# A helical minibinder against secondary thiamine-phosphate synthase enzyme

The starting design is a 93-residue minibinder that lays its first and third helices against the target, secondary thiamine-phosphate synthase enzyme.

Target sequence: MIELKVPSTGLNSHYDITDDVVRLLAEHHAGDGLAGVFAHGSTVGLTVMRYEPGAVQDLLAALDRMAPATPAEGARYLHELTTGDPNGFSHLKSSLLGTSLLVPYADGALGMSATHRVVLFDFDLKPATRRVLIDPPRPASSGNGLPTGKESNE

Starting binder sequence: SDDEIEEMEEELRDMIFDISLAVERARYTPDPDEKERRIDRAEDMIEDAVRLLRRIIREGDPDTEEFTEERRAQIKHLINQVEMLEAVLAALR

Predicted starting complex, target first:
Amino acid sequence: MIELKVPSTGLNSHYDITDDVVRLLAEHHAGDGLAGVFAHGSTVGLTVMRYEPGAVQDLLAALDRMAPATPAEGARYLHELTTGDPNGFSHLKSSLLGTSLLVPYADGALGMSATHRVVLFDFDLKPATRRVLIDPPRPASSGNGLPTGKESNE
Amino acid sequence: SDDEIEEMEEELRDMIFDISLAVERARYTPDPDEKERRIDRAEDMIEDAVRLLRRIIREGDPDTEEFTEERRAQIKHLINQVEMLEAVLAALR
């Protein structure tokens, strides 16, 4: 597992990590295939999106409508009641957006459309360094072919 | 001091969050006169955020190399967030 650390400010912050993912895959001599990308945390999320001001604002607004910081009629999130943590909306946003991606990687590039970027969102209340785990595709070739009876000598 | 810089950074993060909410409030205001006033208010909030950001940059003198790199990365991201909100607000007007 390759690790990317993102110094995050929280509070609906967002980070285009596309170039970091490509760089780390190249530095680790990743083969062609599907790379796994996983945001390590229950209050962060990952998506592939067009990373531009309107689309970011639209996504954040949609998440805020579904998981407002203050639920309607003064209710509290049940997560806050069962754990005492005041960030129930942050956990809900993370679950709604998702925390893992599979992205194609070939010839030193992610096989996404030209306008797609890999974006990390941090929905939590406080700054933190976030971890993104990257599982590279296997090397393009393997020296471990199927064994034959003749080569194994028995 | 480092404590004062950290407090200003926390204030800036709260301002950025509040600006995003103010943009949404203005966006969905049906009365044109009230919408214009809410856009003007959000622009004032951005001006305040920019002033605070400039102060953080000007006064943020690092004590260690490792801490400096993390702080620089966080400030760069705060700049990007403010600039994105400026672009949204300009498009809304």

Helix 1 runs from the target's loop residues Thr9, Leu11 and Pro127 to a target helix bearing Gln57, Asp58 and Ala61. Helix 3 crosses the target's Pro7, the strand around Ser13 and Tyr15, and the patch from Tyr51 to Pro53. Every structure and binding effect here is computed, a presumably reasonable guess rather than a measurement.

Each candidate is built on the current lead and compared with it. Mutated residues are always the binder's, and the partners they touch are the target's.

## The contacts around the target's Gln57

The first candidate is Glu24→Leu, in helix 1, where the glutamate hydrogen-bonds to Gln57 and rests against Ala61. Its predicted effect on binding is a sharp reduction. No reliable pose emerges, but leucine cannot make that hydrogen bond, which suggests that the site needs a polar group.

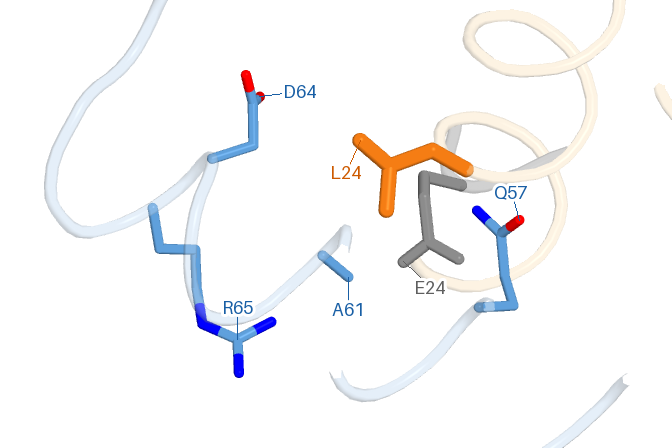
Glu24→Leu near the target's Gln57, Ala61, Asp64 and Arg65, with the old side chain gray, the new one orange and target residues blue. Throughout, dashed lines are the polar contacts of just the one model drawn; only those that persist from model to model count as bonds in the text.

The next combines Val23→Asn, Glu24→Lys and Val88→Asn. All three original residues meet Gln57, Val23 only faintly, and Val88 in helix 3 also leans on Pro53. Predicted affinity falls steeply. The model cannot place the binder with confidence, and the charge reversal and the loss of either valine are all plausible causes.

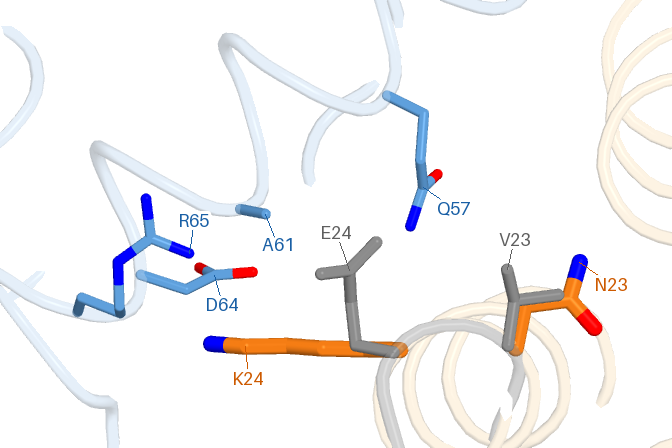
Glu24→Lys and Val23→Asn, laid onto the earlier pose, near the target's Gln57, Ala61, Asp64 and Arg65.

## The two helices across the target's face

Phe17→Tyr and Ser20→Asn in helix 1 come together with Gln81→His and Met84→Phe in helix 3. The old residues respectively touch Leu11, hydrogen-bond to Gln57, touch Ser13, and cover Tyr51, Glu52 and Pro53. In the model, this set appears to improve binding, and it becomes the current lead.

Tyr17 stays on Leu11, and Asn20 still bonds to Gln57. His81 extends along the strand to Tyr15 and hydrogen-bonds to the backbone of His14, while Phe84 adds His14 and Val56 to the methionine's contacts. A fuller fit by helix 3 could explain the gain, though no single mutation can be credited.

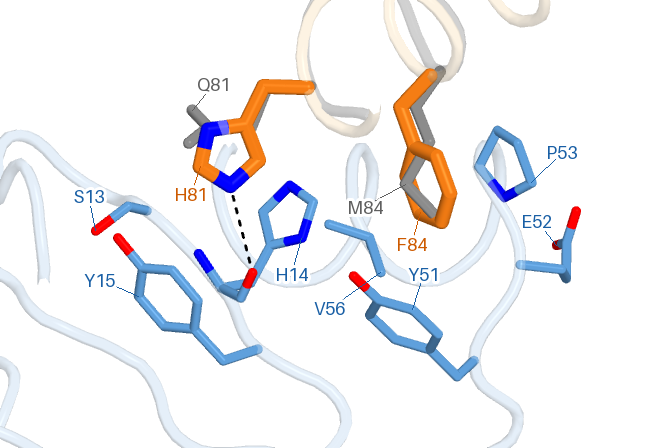
Met84→Phe and Gln81→His with the target's Ser13, His14, Tyr15, Tyr51, Glu52, Pro53 and Val56.

Val23→Ile enlarges a side chain that only grazes Gln57. Judged against the current lead, it confers diminished predicted binding. The isoleucine finds no lasting partner, and the binder's Arg13 slips off Leu11. These small changes offer no clear explanation.

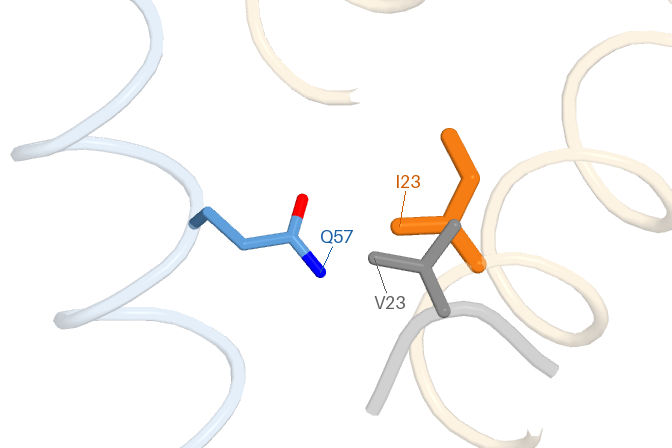
Val23→Ile beside the target's Gln57.

Glu10→Asp and Ile79→Val shorten two residues with no stable target contact, and His81→Gln restores the original residue at the His14 strand. Together they make predicted binding much weaker, leaving no trustworthy pose. Losing the histidine's backbone hydrogen bond is the natural suspect, but the other two mutations could disturb the binder itself.

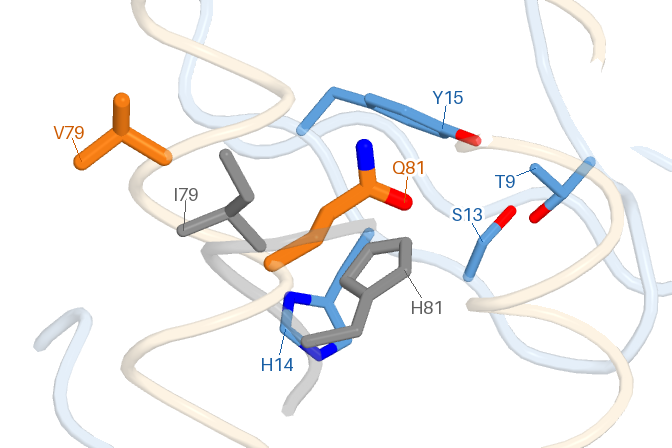
His81→Gln and Ile79→Val near the target's Thr9, Ser13, His14 and Tyr15.

Phe84→Val replaces the ring that sits among His14, Tyr51, Glu52, Pro53 and Val56. By the prediction, it likely disfavors complex formation strongly, and the pose becomes uncertain. Valine is hydrophobic too, but probably too short to reach across this patch.

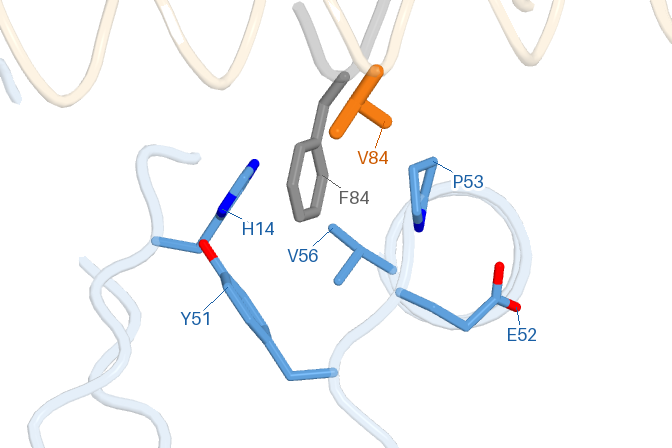
Phe84→Val, laid onto the earlier pose, among the target's His14, Tyr51, Glu52, Pro53 and Val56.

Arg27→Leu, Glu70→Met and Ala87→Tyr alter the edges of the interface. Arg27 forms a salt bridge with Asp58, Glu70 brushes Pro7 and Thr129, and Ala87 sits against Pro53. What this variant does to predicted binding is reduce it greatly, with no dependable pose. Leucine cannot keep the salt bridge and tyrosine may crowd Pro53, but the effects cannot be separated.

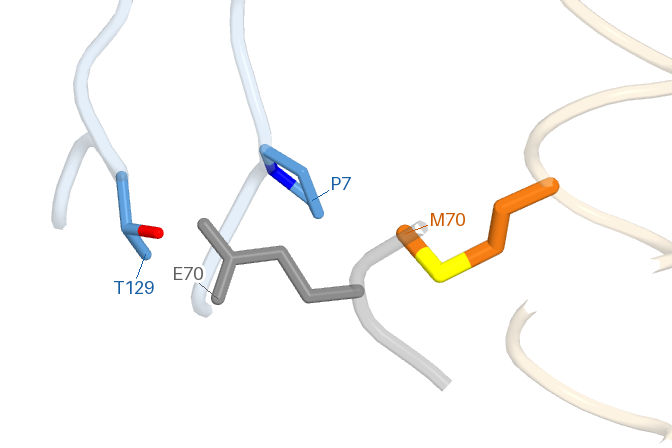
Glu70→Met, laid onto the earlier pose, near the target's Pro7 and Thr129.

Another candidate carries Arg13→Lys, Glu24→Arg and Glu70→Asp. Arg13 lies against Thr9, Leu11 and Pro127, Glu24 bonds to Gln57, and Glu70 lightly touches Pro7 and Thr129. Computed affinity decreases considerably.

Lys13 misses Leu11, and Asp70 only skims Pro7. Arg24 gains a salt bridge with Asp64, but both it and the binder's Asn20 lose their hydrogen bonds to Gln57. The new ion pair seemingly cannot repay those losses.

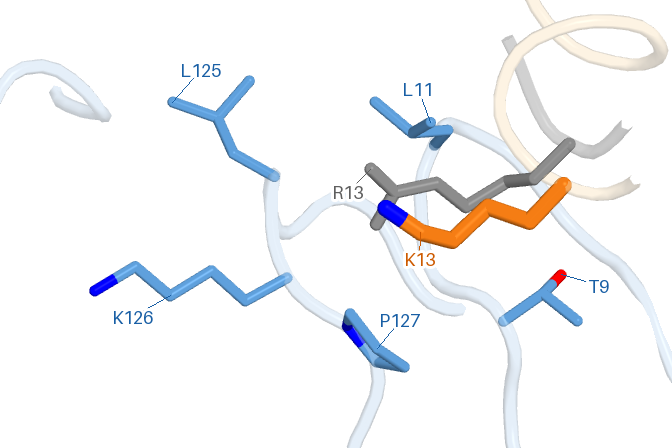
Arg13→Lys with the target's Thr9, Leu11, Leu125, Lys126 and Pro127.

Asn20→Gln and His81→Asn change the hydrogen-bonding partners of Gln57 and His14, alongside Glu34→Val in helix 2, away from the target. The combination appears to improve modelled binding and takes over as the current lead.

The longer Gln20 bridges Asn12 and Gln57, the latter through a backbone hydrogen bond. Asn81 keeps the bond to the His14 backbone and adds one to its side chain. Elsewhere, the binder's Arg13 leaves Pro127 and bonds to the Thr9 backbone, and Val23 settles against Gln57. Amides can both donate and accept hydrogen bonds, which may suit these polar sites, although Val34 could contribute indirectly.

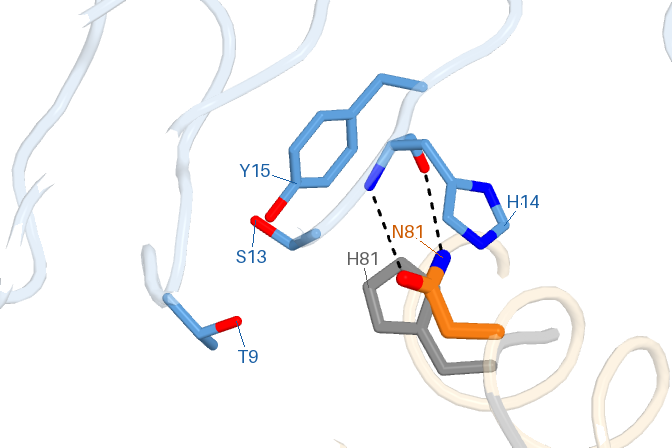
His81→Asn beside the target's Thr9, Ser13, His14 and Tyr15.

Val23→Tyr puts a large ring where the valine now rests on Gln57. Against the current lead, it confers greatly diminished predicted binding. Tyrosine still touches Gln57, but the binder's Arg13 loses its bond to the Thr9 backbone. Since isoleucine also unsettled Arg13, extra bulk here may nudge helix 1 out of position.

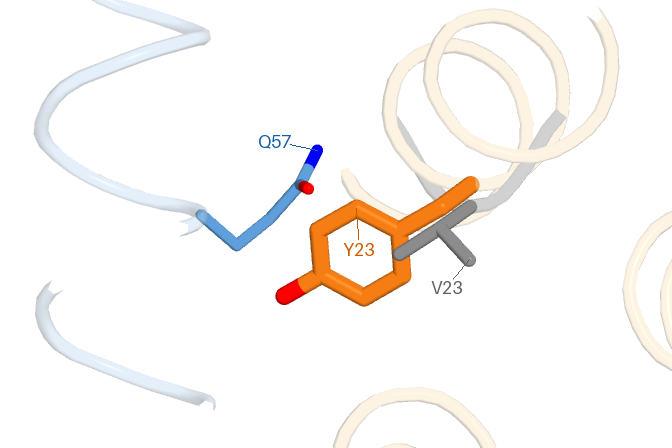
Val23→Tyr beside the target's Gln57.

Arg13→Trp, Leu21→Asn, Asn81→His and Phe84→Met arrive together. Arg13 bonds to the backbones of Thr9 and Leu125, Leu21 grazes Asp64, Asn81 holds His14, and Phe84 fills the patch by Pro53. The set makes predicted binding weaker.

Trp13 merely rests on Thr9, and Asn21 remains marginal. His81 bonds to the backbone of His14 but not its side chain, while Met84 falls short of His14 and Val56. The cost may be spread over several sites.

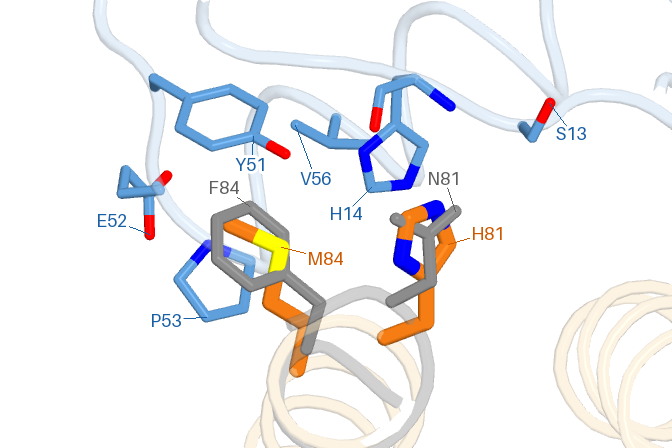
Phe84→Met and Asn81→His with the target's Ser13, His14, Tyr51, Glu52, Pro53 and Val56.

## The target's loop from Pro7 to Asn12 and its surroundings

Tyr17→Ala removes the ring lying on Leu11 and Asn12. The model suggests that this heavily disfavors complex formation. Alanine makes no lasting contact, and the binder's Arg13 also loses Leu11. Helix 3 picks up hydrogen bonds to Thr129 and the Pro7 backbone, but these apparently cannot make up for leaving Leu11 uncovered.

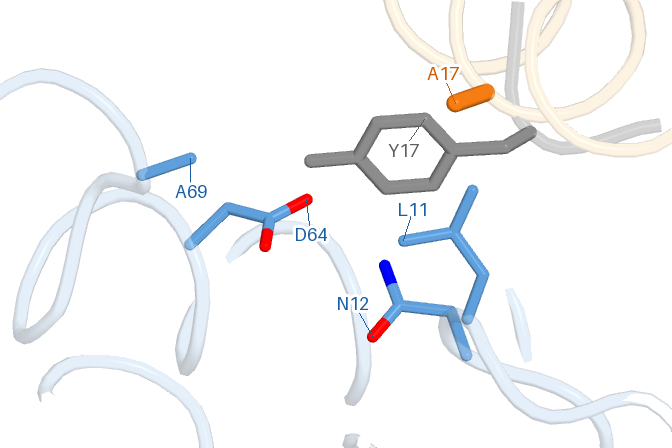
Tyr17→Ala near the target's Leu11, Asn12, Asp64 and Ala69.

Glu10→Leu, Asn80→Gln and Val88→Thr change residues that respectively touch Pro127, hydrogen-bond to Tyr51, and rest on Pro53 and Gln57. Their net effect on predicted binding is essentially nothing, and the current lead stays.

The binder does shift. Leu10 leaves the target, Gln80 only brushes Asp16 and Tyr51, and Thr88 uses its hydroxyl to bond to Gln57. Arg13 gives up its backbone bonds while Tyr17 gains one to Leu125, so gains and losses may simply cancel.

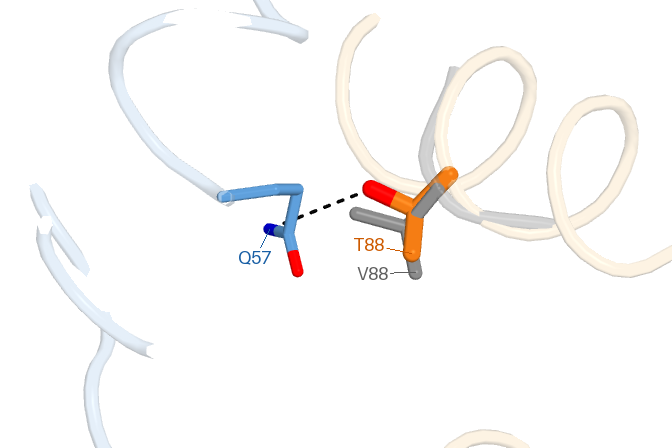
Val88→Thr beside the target's Gln57, with the old binder laid onto the new pose.

Gln74→His alters a helix 3 residue that lies against Pro7. Predicted affinity increases, and this candidate becomes the current lead. Histidine keeps the contact and adds a hydrogen bond to the Pro7 backbone. The gain belongs to this mutation alone, probably because a rigid ring can rest on the proline while presenting a hydrogen-bond donor.

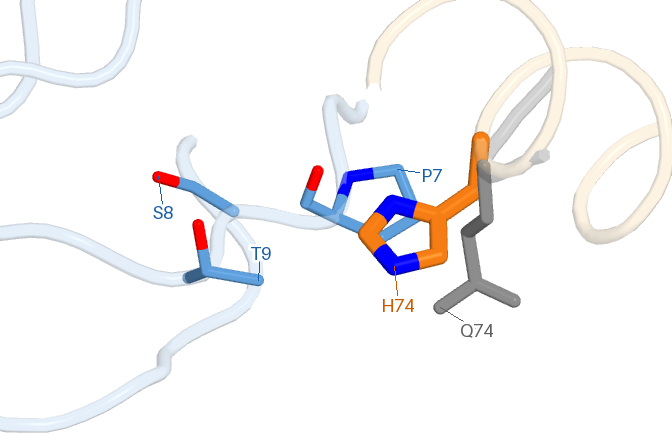
Gln74→His with the target's Pro7, Ser8 and Thr9.

Tyr17→His puts a smaller, more polar ring in place of the one on Leu11 and Asn12. It appears to impair computed binding severely. His17 keeps Leu11, but turns toward Pro127 and bonds to the Thr9 backbone. The whole binder shifts, and its Arg13 loses its own bond to that backbone. Histidine may be drawing helix 1 into a poorer arrangement.

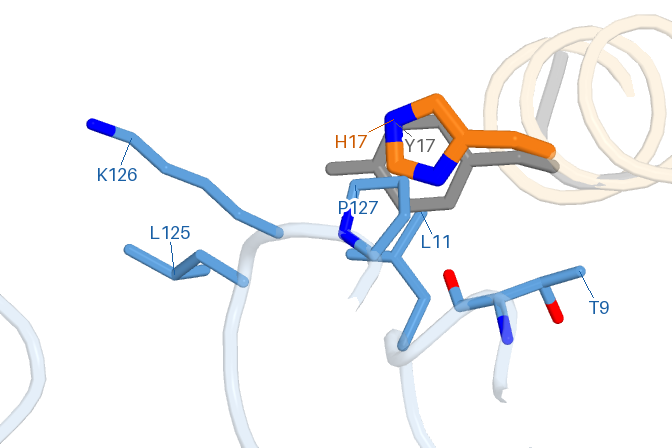
Tyr17→His near the target's Thr9, Leu11, Leu125, Lys126 and Pro127, with the old binder laid onto the new pose.

Tyr17→His returns with Arg13→Ile, which removes the arginine bonded to Thr9 and Leu125, and Glu69→Pro, at a helix 3 position with no regular partner. Relative to the current lead, the trio confers diminished predicted binding, though less so than His17 alone.

The pose shifts again, with His17 bonded to Thr9, and Gln20 abandons Asn12 and Gln57 for Thr9 and Gly10. Ile13 lies on Thr9 and Pro127, and Pro69 reaches the target's Arg23. Either may soften the loss.

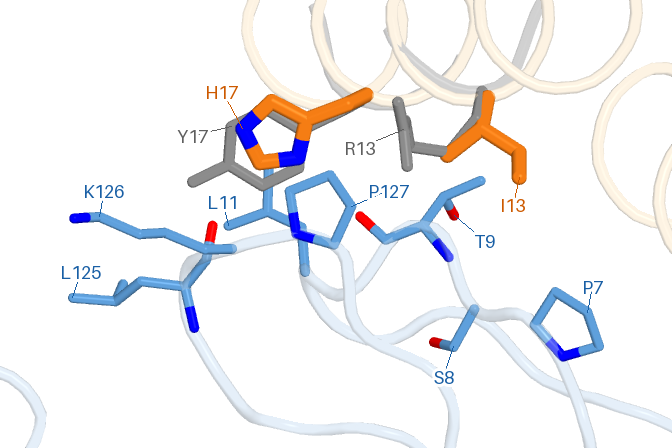
Arg13→Ile and Tyr17→His along the target's Pro7 to Thr9, Leu11 and Leu125 to Pro127, with the old binder laid onto the new pose.

## The Pro53 patch and the length of helix 1

Gln20→His, Glu70→Trp and Phe84→Trp replace the bridge between Asn12 and Gln57, a residue now clear of the target, and the ring by Pro53. They make predicted binding far weaker.

His20 trades Asn12 for Leu60, Ala61 and Asp64, Trp70 lands on Pro7, and Trp84 touches the same residues as phenylalanine did. Meanwhile, the binder's His74 and Asn80 lose their hydrogen bonds to Pro7 and Tyr51. The added bulk may displace helix 3, though which ring is responsible is unclear.

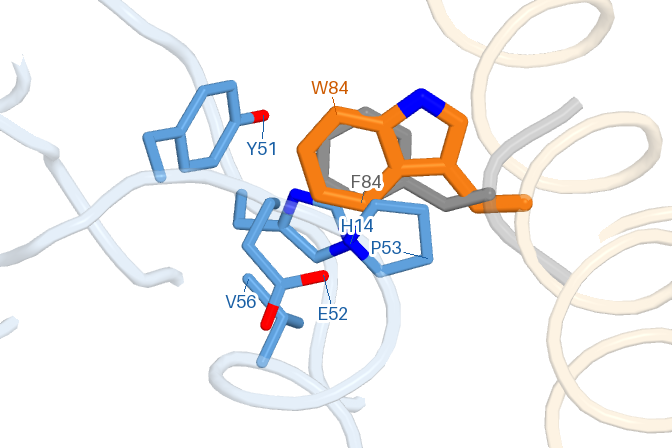
Phe84→Trp among the target's His14, Tyr51, Glu52, Pro53 and Val56.

Glu10→Leu, Tyr17→Ile and Arg27→Gln span helix 1, where the old residues meet Pro127, Leu11 with Asn12, and Asp58. The prediction is that they likely disfavor complex formation by a wide margin.

Leu10 and Gln27 hardly reach their partners, and Ile17 keeps only Leu11. The binder's Glu24 loses Gln57 and sits near the like-charged Asp64, and His74 loses its bond to Pro7. Since Leu10 appeared earlier in a neutral combination, suspicion falls more on the missing ring and salt bridge.

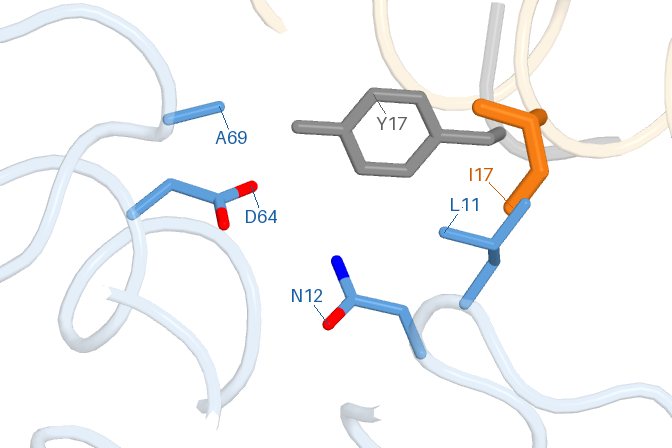
Tyr17→Ile near the target's Leu11, Asn12, Asp64 and Ala69.

## What the target wants from a binder

The best design overall is the Gln74→His candidate, which also carries Phe17→Tyr, Ser20→Gln, Glu34→Val, Gln81→Asn and Met84→Phe relative to the start. It is predicted to bind far better than the starting design, and its interface is modelled with confidence.

Its sequence: SDDEIEEMEEELRDMIYDIQLAVERARYTPDPDVKERRIDRAEDMIEDAVRLLRRIIREGDPDTEEFTEERRAHIKHLINNVEFLEAVLAALR

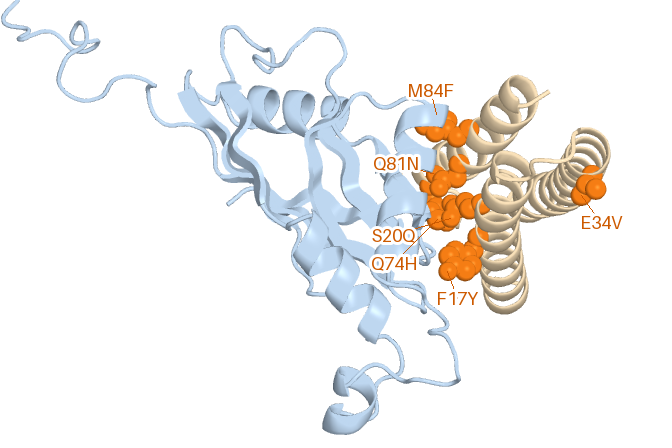
The final complex, with the target pale blue, the binder pale orange and side chains that differ from the start as orange spheres.

The predictions favor two aromatic anchors on the binder: tyrosine at 17 over the target's Leu11 and Asn12, and phenylalanine at 84 across His14, Tyr51, Pro53 and Val56. Around them, they favor polar side chains of the right reach, with histidine at 74 for the Pro7 backbone and glutamate at 24 for Gln57. Arg13 at the Thr9 and Leu125 backbones, Gln20 between Asn12 and Gln57, Arg27 at Asp58 and Asn81 at His14 also look useful, though they were only tested in combinations.

The predictions argue against shrinking either anchor, putting histidine at 17, enlarging Val23, or making position 24 hydrophobic. Candidates with a positive charge at 24 also fare poorly. In these models, a new contact is seldom worth having if it costs the existing hydrogen bonds to the target's backbone or to Gln57.